Shaping a nanobody against the tail terminator

The target is the tail terminator protein: MIVAPDLTEATRGCIRDGLAELGVPAQPVSTNVPNPRPSSGRFITFEVLGGGKKNQRIARHTVVALVHDKTANEVAAGKVARQVAAVLEAAPDVLEVVTLAGTESVVRSDDPAVTGSCRYQVTVSWTVAYPTT

The starting nanobody, numbered sequentially like the target: QVQLQESGGGLVQAGGSLRLSCAKSGRTFSIIGKGWFRQAPGKEREFVAAISRVLGLTNYADSVKGRFTILRDKGMNTAYLQMNSLEPEDTAVYYCAAGLDWPGPREDEDFWGQGTQVTVSS

Computed backbone of the complex, before any changes:
Amino acid sequence: MIVAPDLTEATRGCIRDGLAELGVPAQPVSTNVPNPRPSSGRFITFEVLGGGKKNQRIARHTVVALVHDKTANEVAAGKVARQVAAVLEAAPDVLEVVTLAGTESVVRSDDPAVTGSCRYQVTVSWTVAYPTT
Amino acid sequence: QVQLQESGGGLVQAGGSLRLSCAKSGRTFSIIGKGWFRQAPGKEREFVAAISRVLGLTNYADSVKGRFTILRDKGMNTAYLQMNSLEPEDTAVYYCAAGLDWPGPREDEDFWGQGTQVTVSS
Repeated sequence: MIVAPDLTEATRGCIRDGLAELGVPAQPVSTNVPNPRPSSGRFITFEVLGGGKKNQRIARHTVVALVHDKTANEVAAGKVARQVAAVLEAAPDVLEVVTLAGTESVVRSDDPAVTGSCRYQVTVSWTVAYPTT
Repeated sequence: QVQLQESGGGLVQAGGSLRLSCAKSGRTFSIIGKGWFRQAPGKEREFVAAISRVLGLTNYADSVKGRFTILRDKGMNTAYLQMNSLEPEDTAVYYCAAGLDWPGPREDEDFWGQGTQVTVSS
């Protein structure tokens, strides 16, 4: 029996470091909305979903990242969302267990309960080879 | 304790090639860039090349563009410097460095290897 690896910290590090390589100012990257929300309105949340298995060692995972900003910054936030997609597509070069990656979508997806903010949803699929222990 | 270990240096004729390797050992730390500096006797240490961890961005000193290629393995535990068309002016001690920022590595905040001698004879 092979237990799926926890990819959360690896994914957080990949997003944070890849954006730093692109010169994107540092911002929180987490699995939950920060409480309190940053005063800048700028942060990224993500979730690693999965894993529809091909076999006990190979599975498909979906990474969903939400790029948040103030509505006034919506154009810049859209660029960061596309940059997050590129960073997540680079995972096969960085993360040992990720063998393939493909961007499924980058779309605007505002939360109507949060006035004055914008949000973009990035969806990337990963093929993951589970380690043997 | 994090250590960087260079290998691959030596003596080579002008026009020849060498490949330097830089492996990380010891405790794991998060690096964003890894690269090479060099210092010839009586000169200041100078940047040679660097590569970034996630996106594989590269940067080269003008003096080595087209002759040197920096490469990395998956996850950047090891970086390589392929040096072709070597000239006597490339003679120096080559230092591997790893940085926590990009562009980097930087001299004042980064991790350094002990150096490996490259000597190019005419």

All structures and binding effects here are computed estimates that only experiments could confirm.

Round 1 makes I32->L + L57->Y + W102->F in the nanobody. These residues come from CDR1, CDR2 and CDR3 respectively, and all lie against target E21, with I32 also touching target D17. The calculation strongly disfavors the combination and finds no reliable bound arrangement. Reshaping so much around one glutamate may spoil its fit, though no single substitution can be blamed.

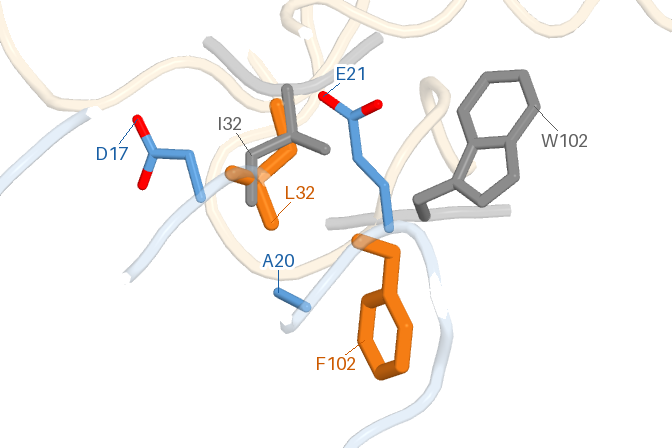
I32->L and W102->F near target D17, A20 and E21, with old side chains gray, new ones orange and target residues blue. Each close-up shows one of several predicted models, with close polar atoms joined by dashes; only those that persist from model to model count as bonds in the text.

Round 2 tries S52->G + V54->L + L57->F, all in CDR2. S52 hydrogen-bonds to target E21, L57 leans on it, and V54 nestles against target D17, G18, E21 and V94. A large drop in affinity is expected, and the docking becomes uncertain. Glycine lacks serine's hydroxyl, and the larger side chains may crowd the target helix.

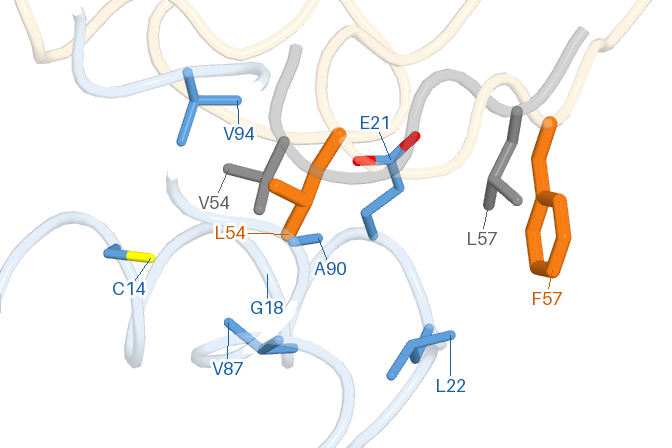
V54->L and L57->F with target G18, E21, L22 and V94.

Round 3 brings F29->S + I32->L + K34->M to CDR1. Of these, only I32 keeps steady contact with the target, at D17 and E21. The result is computed to be favorable, and this variant becomes the current lead. L32 touches only target D17, while S29 and M34 make no lasting contact. The contacts do not explain the gain, which might come from the loop's shape. Leucine at 32 was probably not the main problem in round 1.

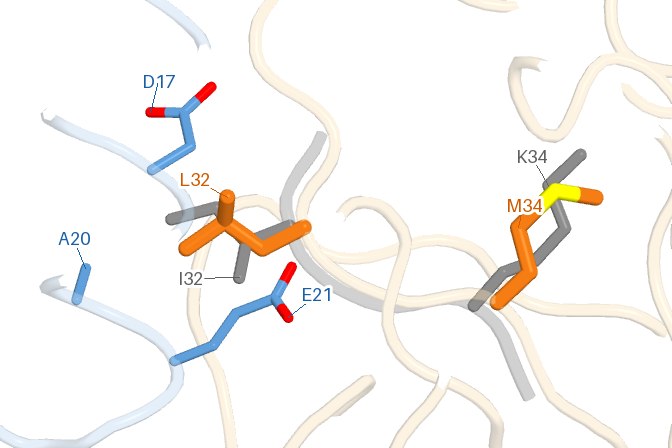
I32->L and K34->M with target D17, A20 and E21.

Round 4 is S52->N + R53->H. Beside the S52 hydrogen bond to target E21, CDR2's R53 forms a salt bridge with target D17 and bonds to E21 through its backbone. The pair is heavily disfavored by the calculation, which yields no trustworthy complex. Histidine is shorter than arginine and mostly neutral, so it probably cannot sustain the salt bridge.

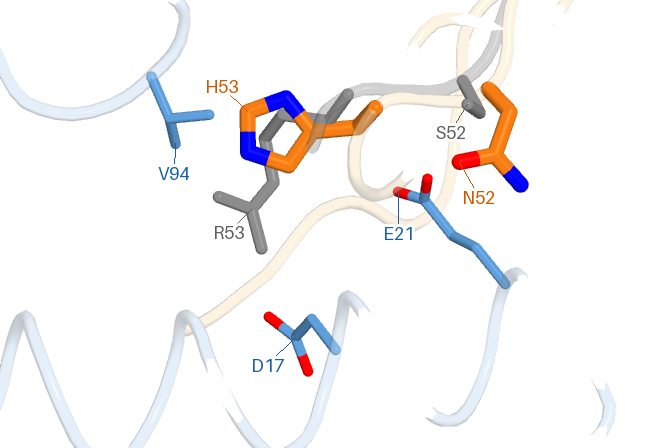
R53->H and S52->N overlaid on the current lead's pose, with target D17, E21 and V94.

In round 5, S52->R + R53->K + V54->W replaces the serine bonded to target E21, the arginine paired with target D17 and the valine over target G18. This is computed to be highly unfavorable, with no dependable placement. Lysine preserves the positive charge, so suspicion falls more on the bulk added at 52 and 54.

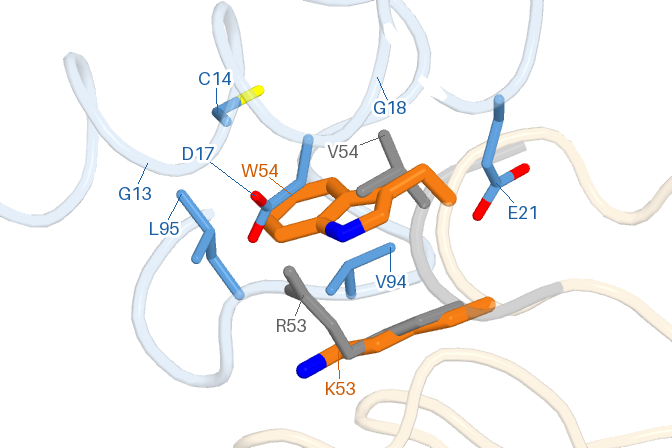
V54->W and R53->K with target D17, G18, E21 and V94.

Round 6 combines R53->F + V54->L + L57->R, altering the partner of target D17 and the hydrophobic side chains beside target E21. Affinity is expected to fall steeply, and the binding geometry is left unresolved. Phenylalanine cannot form a salt bridge, and an arginine further along the loop apparently does not compensate.

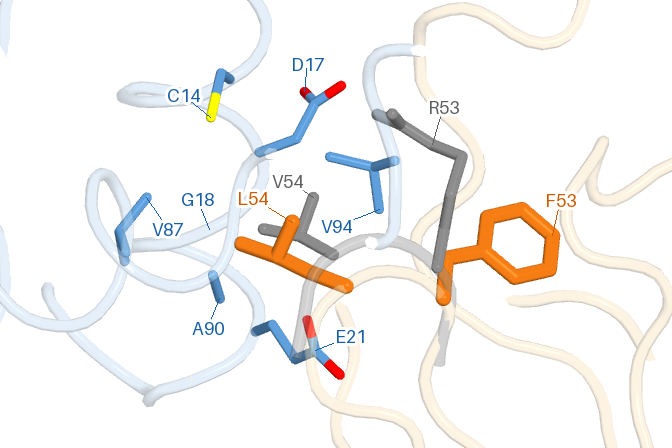
V54->L and R53->F with target D17, G18, E21 and V94.

Round 7 tests V54->I + L55->I + W102->Y. V54 and L55 bond to target E21 through their backbones, L55 also rests on target L22 and V87, and W102 lies against E21. The calculation disfavors this by a wide margin. Both isoleucines keep their predecessors' contacts, but Y102 only grazes E21. Losing tryptophan's broad ring may be the cost, although the isoleucines could also fit less comfortably.

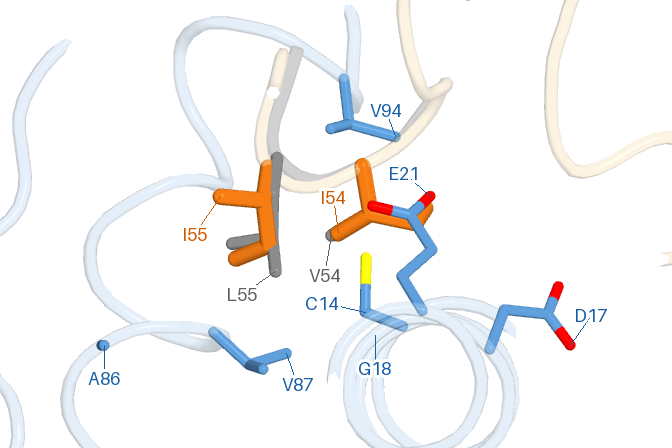
V54->I and L55->I with target G18, E21, V87 and V94.

Round 8 introduces R53->L + G56->S. R53 holds target D17, while neighboring G56 just brushes target E21. The computed effect is very unfavorable, and no convincing complex emerges. Leucine removes the charge facing the aspartate, and serine may resist a backbone turn that glycine adopts easily.

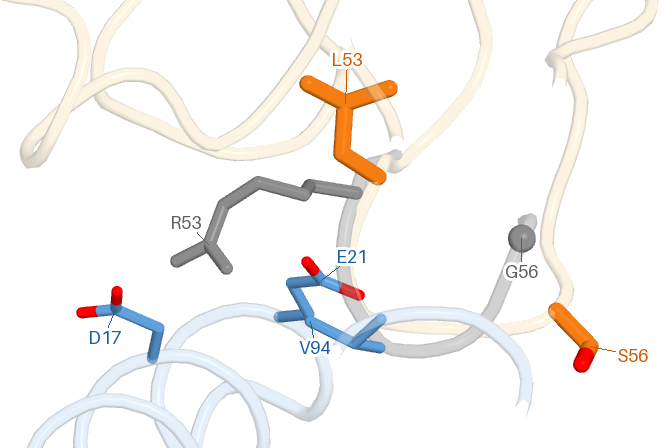
R53->L and G56->S overlaid on the current lead's pose, with target D17, E21 and V94.

Round 9 makes S52->F + R53->Y + L57->V, at CDR2 positions that all engage target E21, with R53 also bridging to target D17. These substitutions are expected to reduce affinity sharply, and the nanobody's position becomes uncertain. Aromatic rings are probably poor stand-ins for the small hydroxyl and positive charge that suit these acidic residues.

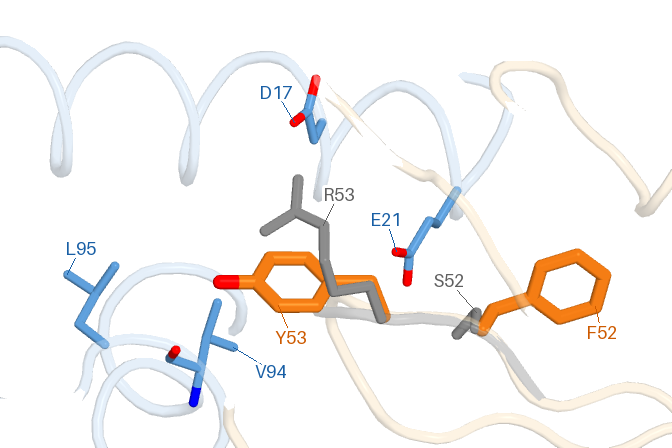
R53->Y and S52->F overlaid on the current lead's pose, with target D17, E21 and V94.

With V54->Y + L55->I + G56->A, round 10 changes the stretch of CDR2 that covers target G18, E21, L22, V87 and V94. It is strongly disfavored by the calculation and has no reliable docking. Target G18, lacking a side chain, lets valine approach the helix closely, and tyrosine may be too large for that space.

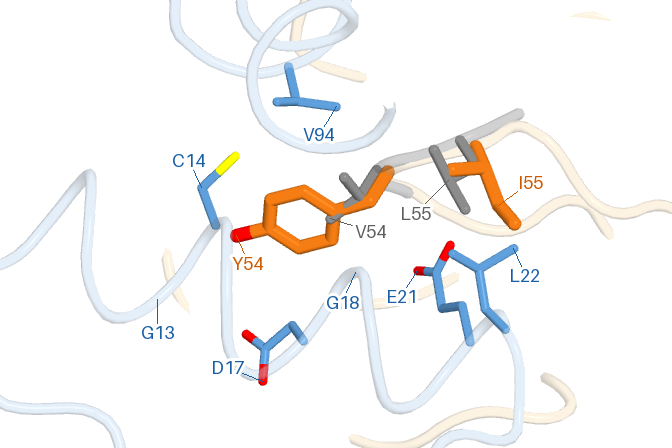
V54->Y and L55->I with target G18, E21, L22 and V94.

Round 11 tries R53->Q + L55->N, replacing the salt bridge partner of target D17 and the leucine on target L22 and V87. A major loss of affinity is predicted, without a credible bound structure. Neutral amides likely suit neither site, since one offers a negative charge and the other a greasy surface.

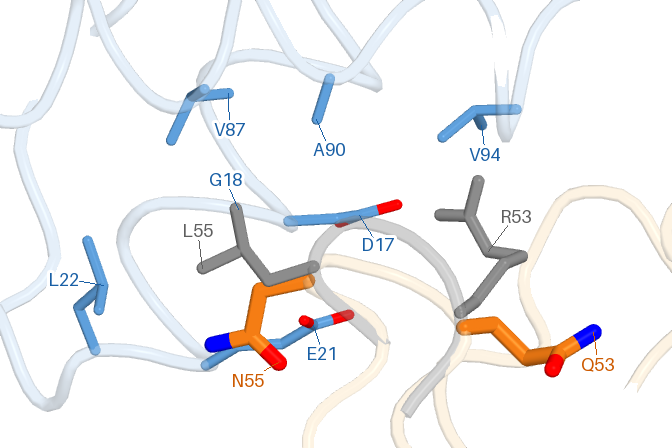
L55->N and R53->Q overlaid on the current lead's pose, with target D17, L22 and V87.

Round 12 is S30->L + R53->H + L57->H. In the current lead, CDR1's S30 skims target R16 and D17, R53 pairs with D17, and L57 touches target E21. The set is computed to be markedly unfavorable, again with uncertain placement. It shares histidine at 53 with round 4, which adds to the suspicion that this position needs a full charge.

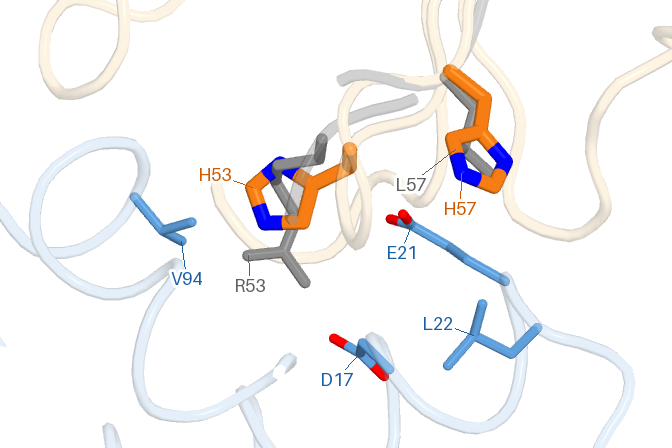
R53->H and L57->H overlaid on the current lead's pose, with target D17, E21 and L22.

Round 13 turns to CDR3 with P103->Q + P105->I + E109->V. None of the old residues touches the target steadily. The calculation favors the change, making this the current lead. Q103 now hydrogen-bonds to the backbone of target E21 and rests against target G23, while I105 and V109 make no steady contact. Glutamine can donate a hydrogen bond where proline cannot, a plausible source of the gain, though removing prolines and a negative charge may also matter.

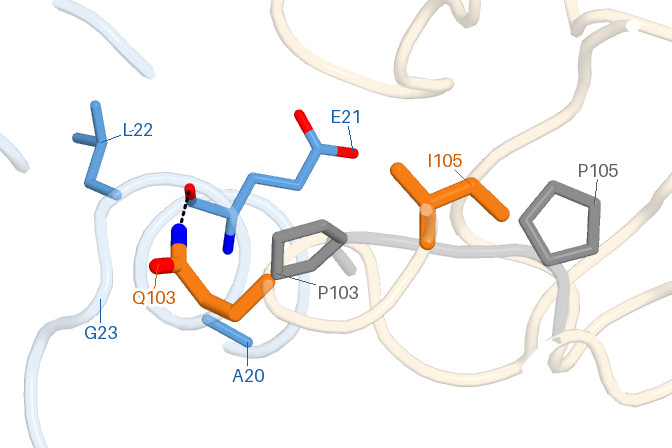
P103->Q and P105->I with target A20, E21, L22 and G23.

Round 14 pairs L32->K + L55->F. L32 sits on target D17, and L55 on target L22 and V87. The pair is expected to reduce affinity. K32 gains a salt bridge to D17 but comes close to the positive target R16, and F55 spreads onto target G18, A86 and A90. Elsewhere, the nanobody's framework K74 loses its hydrogen bond to the backbone of target L95, and Q103 loses its bond to target E21. Repulsion and a slightly shifted fit may outweigh the added contacts.

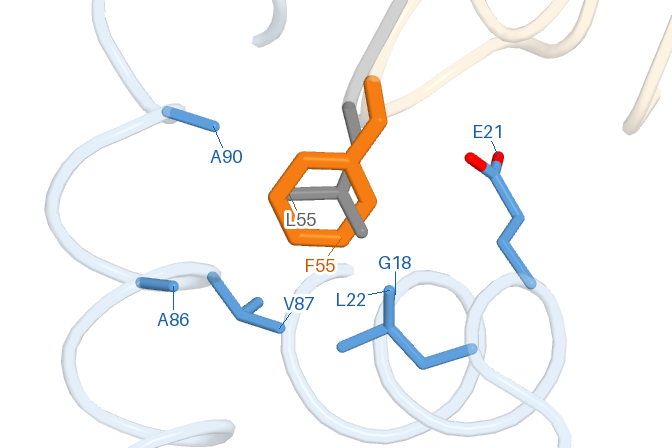
L55->F with target G18, L22, A86, V87 and A90.

Round 15 applies S52->T + V54->M + W102->Y to residues that all touch target E21, with V54 also meeting target D17, G18 and V94. The outcome is computed to be strongly unfavorable. T52 keeps the hydrogen bond, M54 trades side-chain packing on D17 and E21 for target C14, V87 and A90, and Y102 leaves E21 for target A20 and a hydrogen bond to D17. The Q103 bond disappears too, suggesting that new contacts do not repay a looser hold on E21.

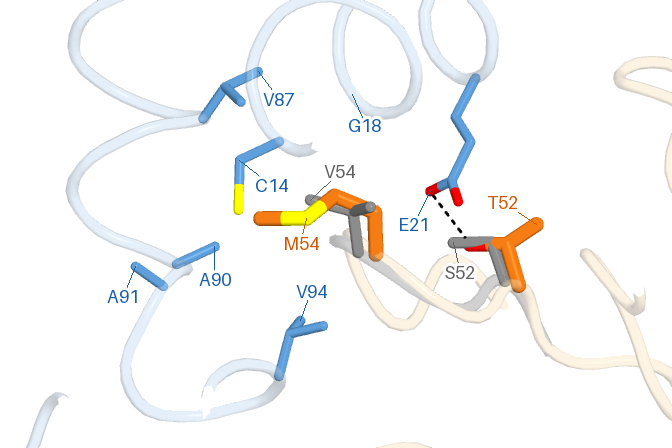
V54->M and S52->T with target C14, G18, E21, V87 and A90.

Round 16 makes L57->Y + Q103->E. L57 lies against target E21, and Q103 bonds to that residue's backbone and touches target G23. The calculation comes out heavily against it. Y57 shifts to target L22, E103 hardly reaches E21, and the nanobody's S52 and W102 stop packing there. A charged glutamate cannot donate glutamine's hydrogen bond and may be repelled by E21.

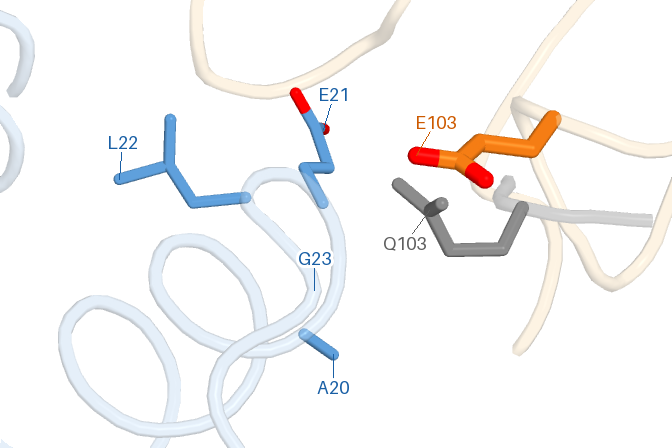
Q103->E with target A20, E21, L22 and G23.

Round 17 tests S29->L + S52->T + W102->Y. S29 has no steady target contact, whereas S52 and W102 both engage target E21. Affinity is expected to decline greatly. L29 makes no lasting contact, T52 keeps serine's interactions, and Y102 moves to target A20. The nanobody's K74 gains contact with target D93, but Q103 again loses its hydrogen bond. As in rounds 7 and 15, tyrosine fails to cover E21, a likely contributor that is never tested alone.

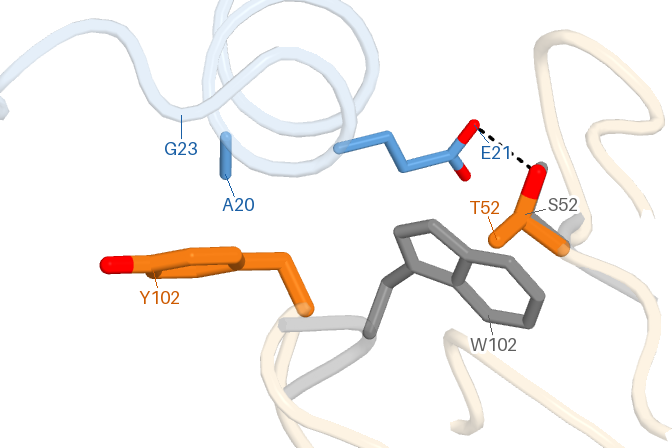
S52->T and W102->Y with target A20, E21 and G23.

Round 18 combines R53->K + D108->N. R53 bridges to target D17 and bonds through its backbone to target E21, while CDR3's D108 has no steady contact. The pair is expected to enhance affinity and becomes the current lead. K53 keeps both interactions and adds packing against target V94, so round 5 probably suffered from its other substitutions. N108 makes no steady contact, but shedding a negative charge could help against an acidic site, so the credit cannot be divided.

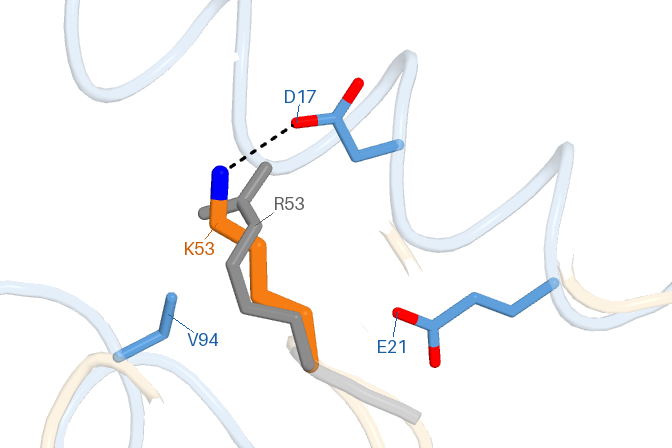
R53->K with target D17, E21 and V94.

This is the best design overall, carrying the substitutions of rounds 3, 13 and 18. The calculation favors it far above the start and models its interface with confidence.

Its sequence is: QVQLQESGGGLVQAGGSLRLSCAKSGRTSSILGMGWFRQAPGKEREFVAAISKVLGLTNYADSVKGRFTILRDKGMNTAYLQMNSLEPEDTAVYYCAAGLDWQGIRENVDFWGQGTQVTVSS

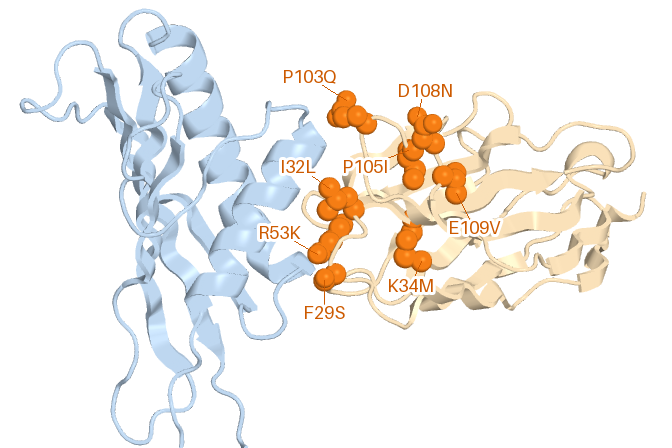
The whole final complex, with the target pale blue, the nanobody pale orange and side chains that differ from the start as orange spheres.

The predictions favor a binder built around target D17 and E21. D17 is best met by a long, positive side chain at nanobody position 53, lysine or arginine, with leucine at 32 alongside. E21 is held by a small hydroxyl at 52, the backbone of 53 to 55, and packing from L57 and W102, while glutamine at 103 bonds to its backbone.

Next to these acids, the favored designs keep modest hydrophobic side chains, with valine at 54 over target G18 and V94 and leucine at 55 against target L22 and V87. The nanobody's framework K74 and G75, never varied here, bond to the target backbone between P92 and V98.

The calculations argue against neutralizing 53, enlarging 52 or 54, replacing W102 with a smaller ring, or placing an acid at 103 or a positive charge near target R16. Because substitutions always came in groups, each warning is an inference. The predicted gains come from preserving the CDR2 grip and adjusting the loops around it.